The binder covers a surface of a VRR-NUC domain-containing protein where a beta strand runs between helices, presenting a mix of aromatic, polar and charged side chains.

Target sequence: MKESEIERYFIWAVMRRGGVAYKFVSPTQRGVSDRVACMPNGETWFVELKTKEGRLAPLQKIFAAEMQRLNQNYICLWTTEGVDEWASRYDLTKMKQPTSSLNATEP

The starting design is a 74-residue minibinder: MSKLIYIELKPSKNVSASIAREFRELLRRRRNGDVPEVIKEAKKLARDTDYVVIFELDGDTLRVYIYTKEELLQ

Predicted starting complex, target first:
Amino acid sequence: MKESEIERYFIWAVMRRGGVAYKFVSPTQRGVSDRVACMPNGETWFVELKTKEGRLAPLQKIFAAEMQRLNQNYICLWTTEGVDEWASRYDLTKMKQPTSSLNATEP
Amino acid sequence: MSKLIYIELKPSKNVSASIAREFRELLRRRRNGDVPEVIKEAKKLARDTDYVVIFELDGDTLRVYIYTKEELLQ
């Protein structure tokens, strides 16, 4: 599968779950992830999209480490199955219900 | 869709065997959990032990790379 195909799939998978996957470009920081996915439950992910031929470059590893240090979410996704496994937490049937039990002080 | 996740732990040569075992045990218990939650717990362990983790999800296999901070900054 080409990287462009997994990236297109990722954008769709995020969108159909109520999120947006923005293209991430930094003119001053190298190694940033391909996308930033903003999910409707308030979770944000920095996502690198790879194929079987790809691997994280050293600068990409540095960016990933910085995201961990800052307690941000970072993942590298390789396949449409992996996208679906990651995205299943955000399935609309799981997120359409109000989180009132959590907002009602459920610890 | 499947909730069964296979874990592939990839500690660097600078990571102690005991730390690698802590990650393996944590992640093995979470094979049936959602991937974002598994990552959250592994990130907490990495912070508590002062290691860096990077996650790759390849199909149903979650690869967890573990590094020391020093080796990534060189």

All structures and binding outcomes here are computed, not measured. Each candidate edits the working design, meaning the best binder so far.

## Candidate 1

Problem: Where does I39->V/V53->A land relative to the starting design?

Solution: Far above it in predicted binding, so it becomes the working design. In the binder's second helix, V39 keeps touching target W45 but lets go of target I75. On the second strand, A53 preserves a backbone hydrogen bond to target Q68. Binder K43 and R47 gain hydrogen bonds to the target backbone, suggesting that smaller side chains let the helix settle better.

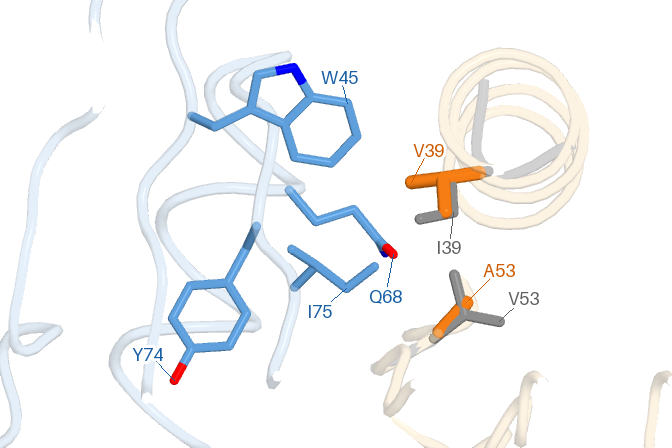
I39->V/V53->A near target W45, Q68 and I75, with old side chains gray, new ones orange and target residues blue. The close-ups each come from a single predicted structure, whose polar contacts are dashed; a bond that most other predictions lack is treated as absent in the text.

## Candidate 2

Problem: Determine whether predicted binding rises after K43->L/A53->V/L57->V.

Solution: No, it falls steeply, and no reliable bound structure emerges. Leucine cannot reproduce binder K43's hydrogen bonds to target N71, Q72 and N73. Valine at 57 may fall short of target L77, G82, E85 and W86, while position 53 regains bulk. Any of these could be responsible.

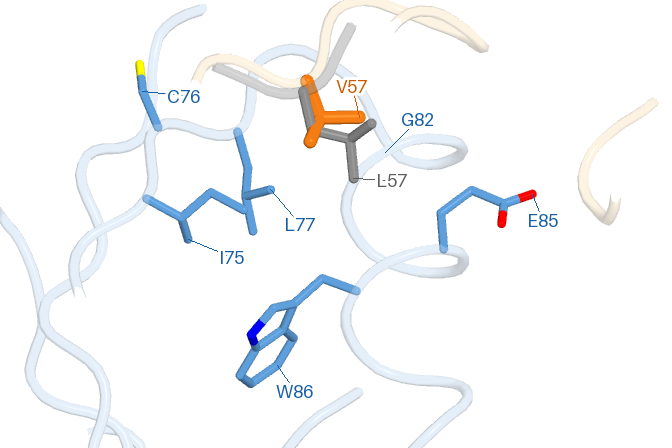
L57->V beside target L77, G82, E85 and W86.

## Candidate 3

Problem: Explain briefly how V38->I/V39->I changes binding.

Solution: It erodes predicted binding. Binder position 38 makes no lasting target contact either way. I39 recovers target I75, but binder K43 and R47 lose hydrogen bonds to the target backbone. The added bulk may hold the helix slightly away.

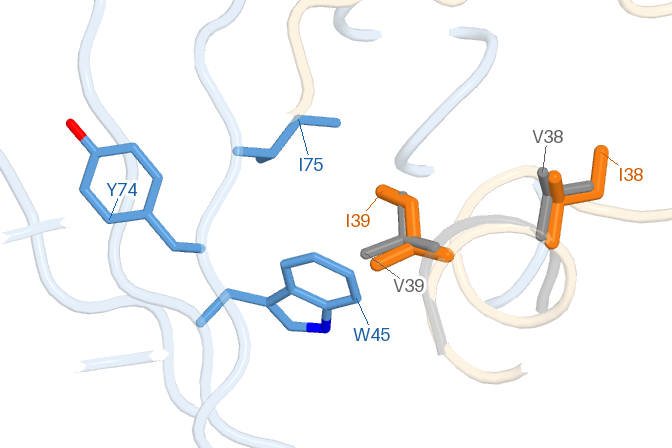
V38->I/V39->I with target W45, Y74 and I75.

## Candidate 4

Problem: Would you keep D34->Y/K43->S or drop it?

Solution: Keep it; predicted binding improves, and both edits enter the working design. In a binder loop, D34's salt bridge to target R89 gives way to a tyrosine lying against target S88, R89 and K94. In the helix, S43 trades lysine's hydrogen bonds for one to target Q68. Either the broad ring or the compact polar serine could supply the gain.

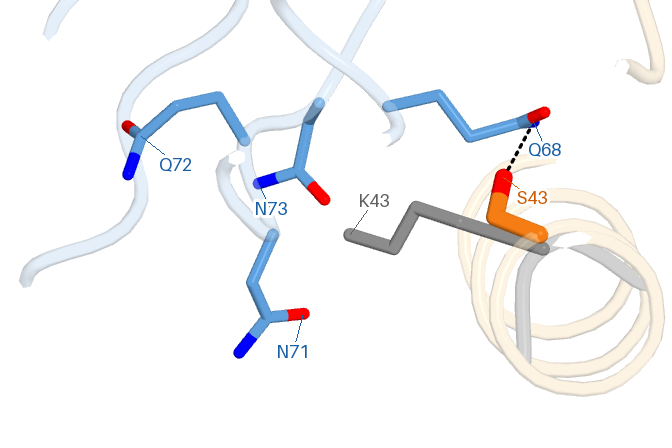
K43->S among target Q68, N71, Q72 and N73.

## Candidate 5

Problem: Describe how A46->M/R47->G binds compared with the working design.

Solution: It is predicted to bind much more weakly. Helix position 46 only grazes target Q68, before and after. Glycine at 47 erases arginine's contacts with target Q68, R69 and N71, and binder S43 also loses target Q68. Glycine may additionally loosen the helix.

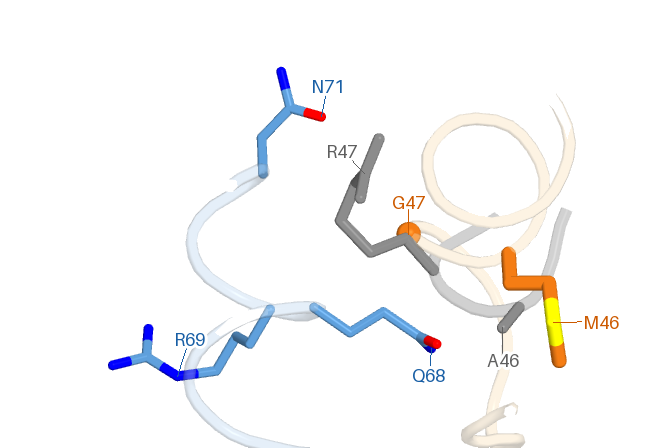
A46->M/R47->G opposite target Q68, R69 and N71.

## Candidate 6

Problem: Is K40->Y/L72->F predicted to be the better binder here?

Solution: No, it is predicted to be far worse. Binder K40 forms a salt bridge with target E43 and touches target N73, whereas tyrosine meets target L102 instead. In the binder's third helix, F72 keeps target K61 and adds target A65. The lost charge pair plausibly matters more than the new packing.

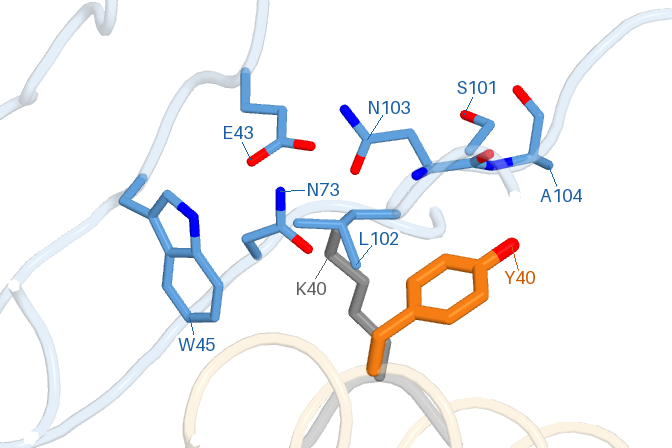
K40->Y with target E43, W45, N73 and L102.

## Candidate 7

Problem: Where does S16->M/Y34->P land relative to the working design?

Solution: Far below it, with no dependable complex predicted. Binder loop residue S16 has no stable target contact to lose. Proline at 34 removes the ring from target S88, R89 and K94 and constrains the backbone, making it the likelier cause.

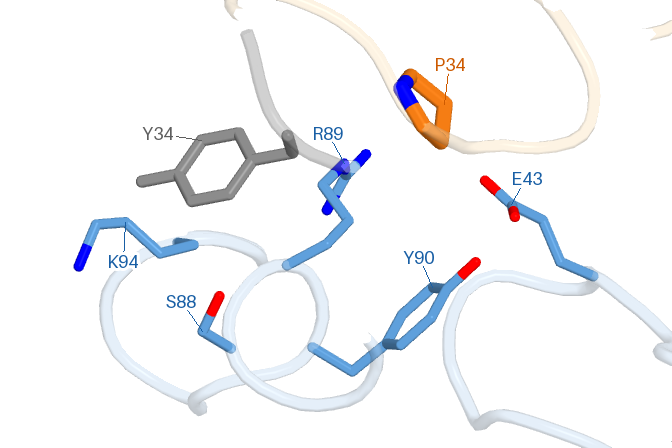
Y34->P overlaid on the earlier pose, near target S88, R89 and K94.

## Candidate 8

Problem: Determine whether predicted binding rises after Y34->F/R47->L/Y67->F.

Solution: No, it drops sharply, and the binder's placement becomes uncertain. Positions 34 and 67 each lose a hydroxyl, although Y67, on the binder's third strand, only brushes target K61. Leucine cannot replace binder R47's hydrogen bonds to target Q68 and N71, which may contribute.

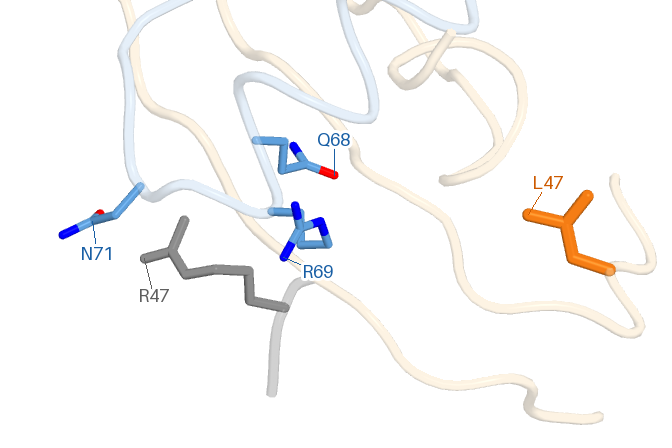
R47->L overlaid on the earlier pose, near target Q68, R69 and N71.

## Candidate 9

Problem: How does S43->H/D58->L change binding?

Solution: It severely erodes predicted binding, leaving no trustworthy pose. Histidine may crowd the spot where binder S43 bonds to target Q68. Leucine replaces a second-strand aspartate resting against target W78, but without a reliable structure its effect is unclear.

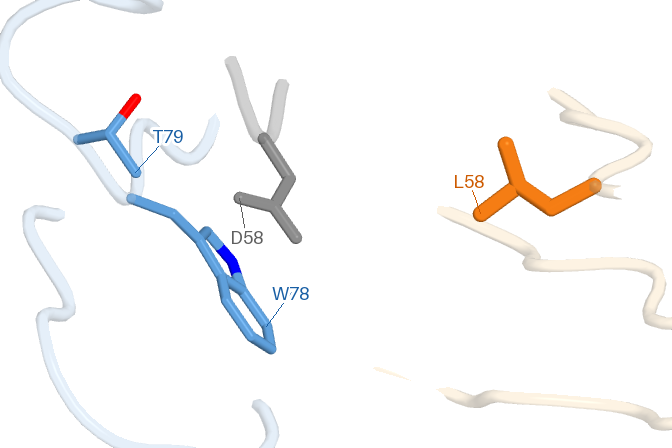
D58->L overlaid on the earlier pose, beside target W78 and T79.

## Candidate 10

Problem: Would you keep Y34->D/Y67->F or drop it?

Solution: Drop it; predicted binding suffers badly. The binder shifts, and neither new residue holds on to the target. Binder E37 loses its salt bridge to target R89, and S43 its hydrogen bond to target Q68. Restoring aspartate at 34 thus sacrifices the ring's packing without recovering the original charge pair.

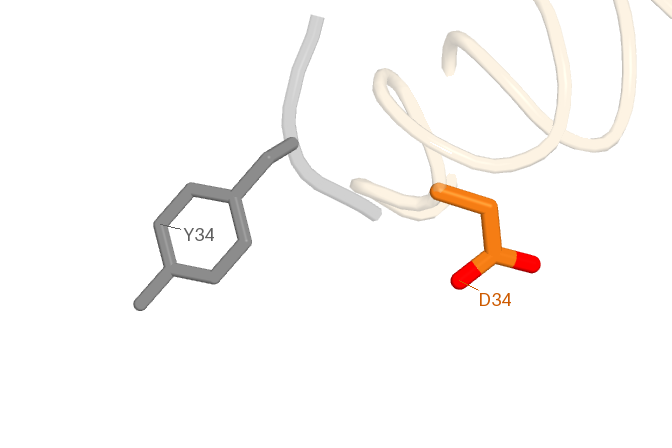
Y34->D with the old binder overlaid on the new pose and no target residue close enough to draw.

## Candidate 11

Problem: Describe how P36->L/S43->L/L57->F binds compared with the working design.

Solution: Much more weakly, by prediction. Binder P36 and L57 both touch target W86, and neither replacement does. F57 also loses the backbone hydrogen bond to target W78, while L43 touches target Q68 without bonding to it. The larger side chains may disturb a close fit.

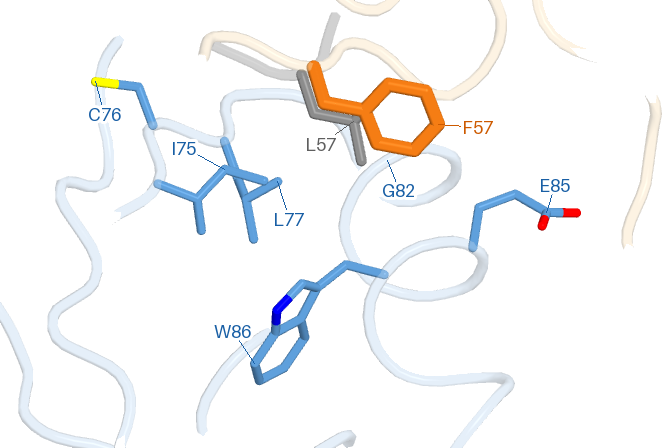
L57->F among target C76, L77, G82, E85 and W86.

## Candidate 12

Problem: Is Y34->Q/S43->T predicted to be the better binder?

Solution: No, it is predicted to be much worse. Binder Q34 reaches only target R89, giving up target S88 and K94. T43 still touches target Q68 but loses the hydrogen bond, perhaps because its extra methyl group misdirects the hydroxyl.

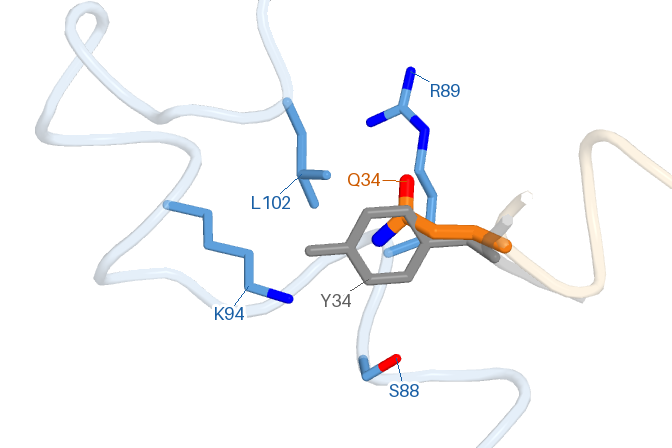
Y34->Q near target S88, R89 and K94.

## Candidate 13

Problem: Where does Y34->I/E37->H land against the working design?

Solution: Far below it in predicted binding, with no convincing docked arrangement. Branched isoleucine probably covers less of the target than tyrosine does. Histidine removes the negative charge that pairs binder helix position 37 with target R89, so both edits may weaken the hold on that arginine.

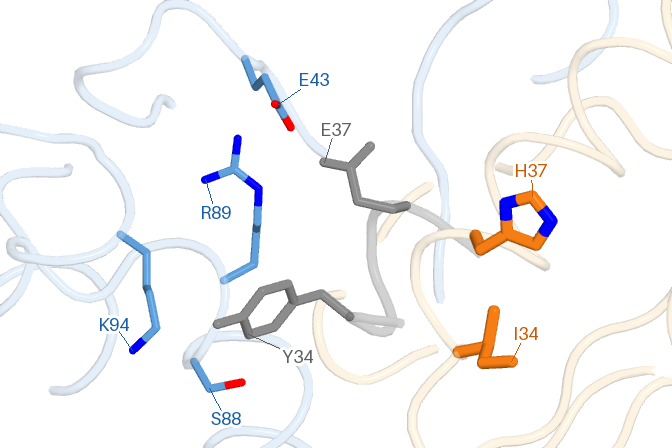
Y34->I/E37->H overlaid on the earlier pose, near target E43, S88, R89 and K94.

## Candidate 14

Problem: Determine whether predicted binding rises after K3->S/E37->D/F55->A.

Solution: Yes, it rises, and this becomes the working design. Near the binder's N terminus, S3 hydrogen-bonds to target E85, which lysine merely touches. The shorter D37 keeps the salt bridge to target R89 without sitting close to target E43, probably easing repulsion. A55 retains the backbone pairing with target C76, which needs no ring. No single edit can take the credit.

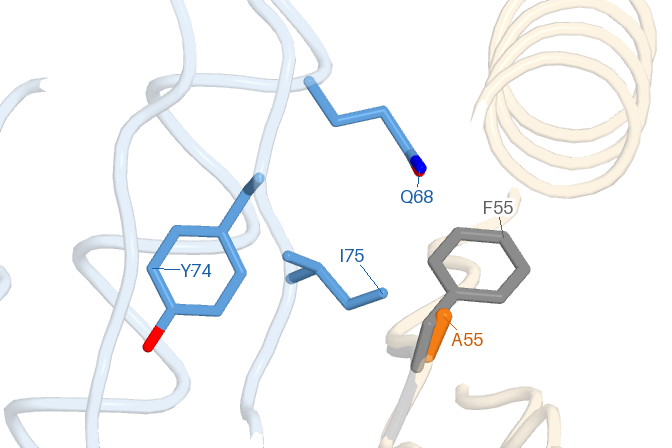
F55->A beside target Q68, Y74 and I75.

## Candidate 15

Problem: Explain briefly how M1->Q/K40->N/A55->N changes binding.

Solution: It erodes predicted binding. Binder position 1 has no persistent target contact, and N55 keeps the backbone bond to target C76. The likeliest cost lies in N40, which is short and neutral, forfeits the salt bridge to target E43 and only skims target W45 and N73.

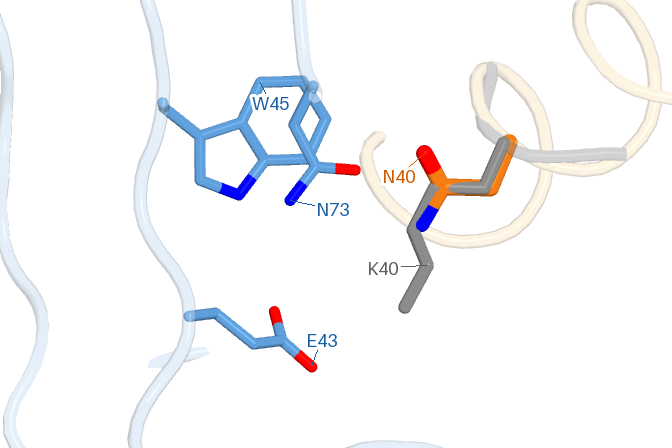
K40->N facing target E43, W45 and N73.

## Candidate 16

Problem: Would you keep D37->A/L72->D or drop it?

Solution: Drop it; predicted binding suffers greatly, and the binder cannot be placed with confidence. Alanine removes the charge that pairs with target R89. Aspartate at 72 could in principle attract target K61, but it gives up the leucine that rests against it.

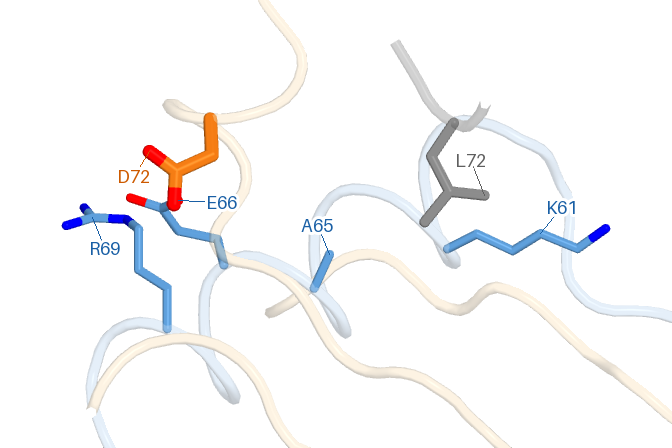
L72->D overlaid on the earlier pose, near target K61, A65, E66 and R69.

## Candidate 17

Problem: Describe how V39->A/L73->S binds compared with the working design.

Solution: It is expected to bind more weakly. Binder A39 still meets target W45, and S73, in the third helix, loses a faint contact with target I62. Binder S43 and R47 both lose hydrogen bonds to target Q68, hinting that alanine is too small to seat their helix well.

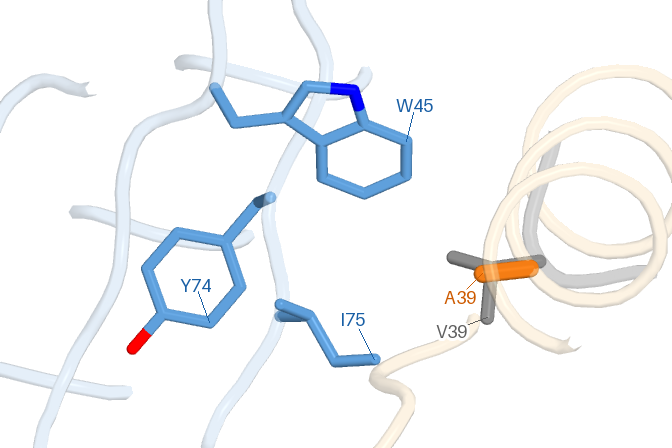
V39->A near target W45, Y74 and I75.

## Candidate 18

Problem: Is V52->Y/A53->S predicted to be the better binder?

Solution: No, it is predicted to be worse. Both strand positions keep their partners, target A65 and Q68 respectively, so their own contacts do not explain the result. The cost may be indirect, since binder S43 loses target Q68 and binder Y67 loses target K61.

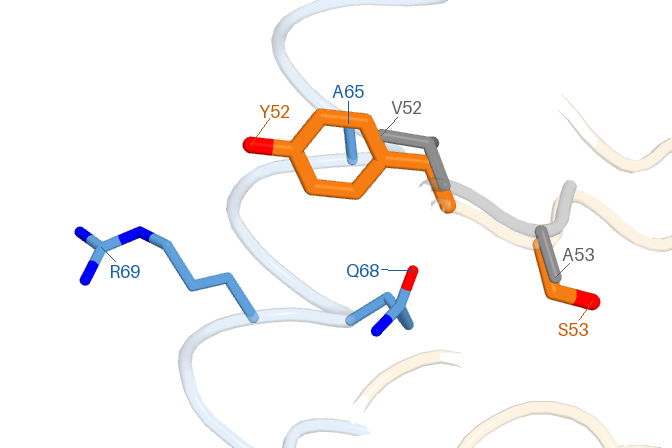
V52->Y/A53->S beside target A65, Q68 and R69.

## Candidate 19

Problem: Where does S43->T/L72->E land relative to the working design?

Solution: Below it in predicted binding. Threonine again touches target Q68 without serine's hydrogen bond. Binder E72 lies against target A65 instead of pairing with target K61, which also loses binder Y67. Either edit could account for the decline.

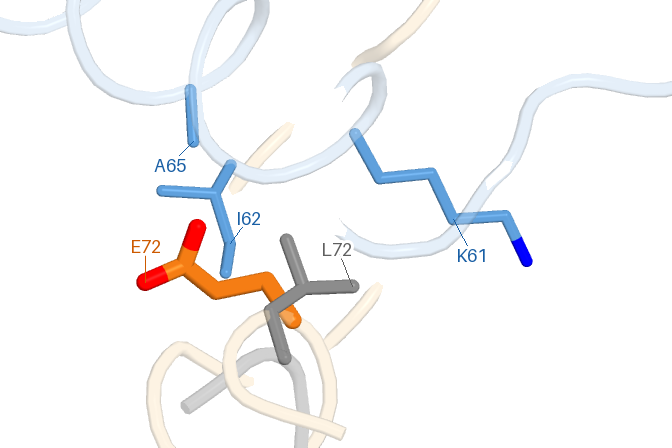
L72->E with target K61, I62 and A65.

## What this target wants

The best predicted binder is candidate 14, which carries forward candidates 1 and 4. With K3->S/D34->Y/E37->D/I39->V/K43->S/V53->A/F55->A, it has a confidently modelled interface and is predicted to bind far better than the start.

Final sequence: MSSLIYIELKPSKNVSASIAREFRELLRRRRNGYVPDVVKEASKLARDTDYVAIAELDGDTLRVYIYTKEELLQ

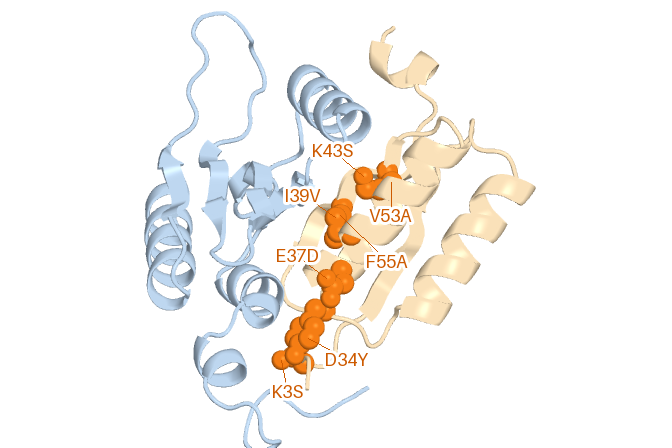
The whole final complex, with the target pale blue, the binder pale orange and side chains that differ from the start as orange spheres.

The predictions favor a binder strand that pairs with target C76 and W78 through the backbone of positions 55 and 57. Alanine suffices at 53 and 55, while leucine at 57 fits against target L77 and G82.

Along the binder's second helix, they favor proline at 36 and a medium-sized valine at 39 against target W45, a short acid at 37 for target R89, and lysine at 40 for target E43. Serine at 43 and arginine at 47 supply hydrogen bonds around target Q68. Elsewhere, tyrosine at 34 covers target S88 and R89 and bonds to target K94, serine at 3 bonds to target E85, and leucine at 72 rests on target K61.

The predictions disfavor replacing binder Y34, R47 or L57, enlarging S43, neutralizing either salt bridge, or putting an acid at 72. Because every candidate combines edits, each of these single-position preferences remains an inference.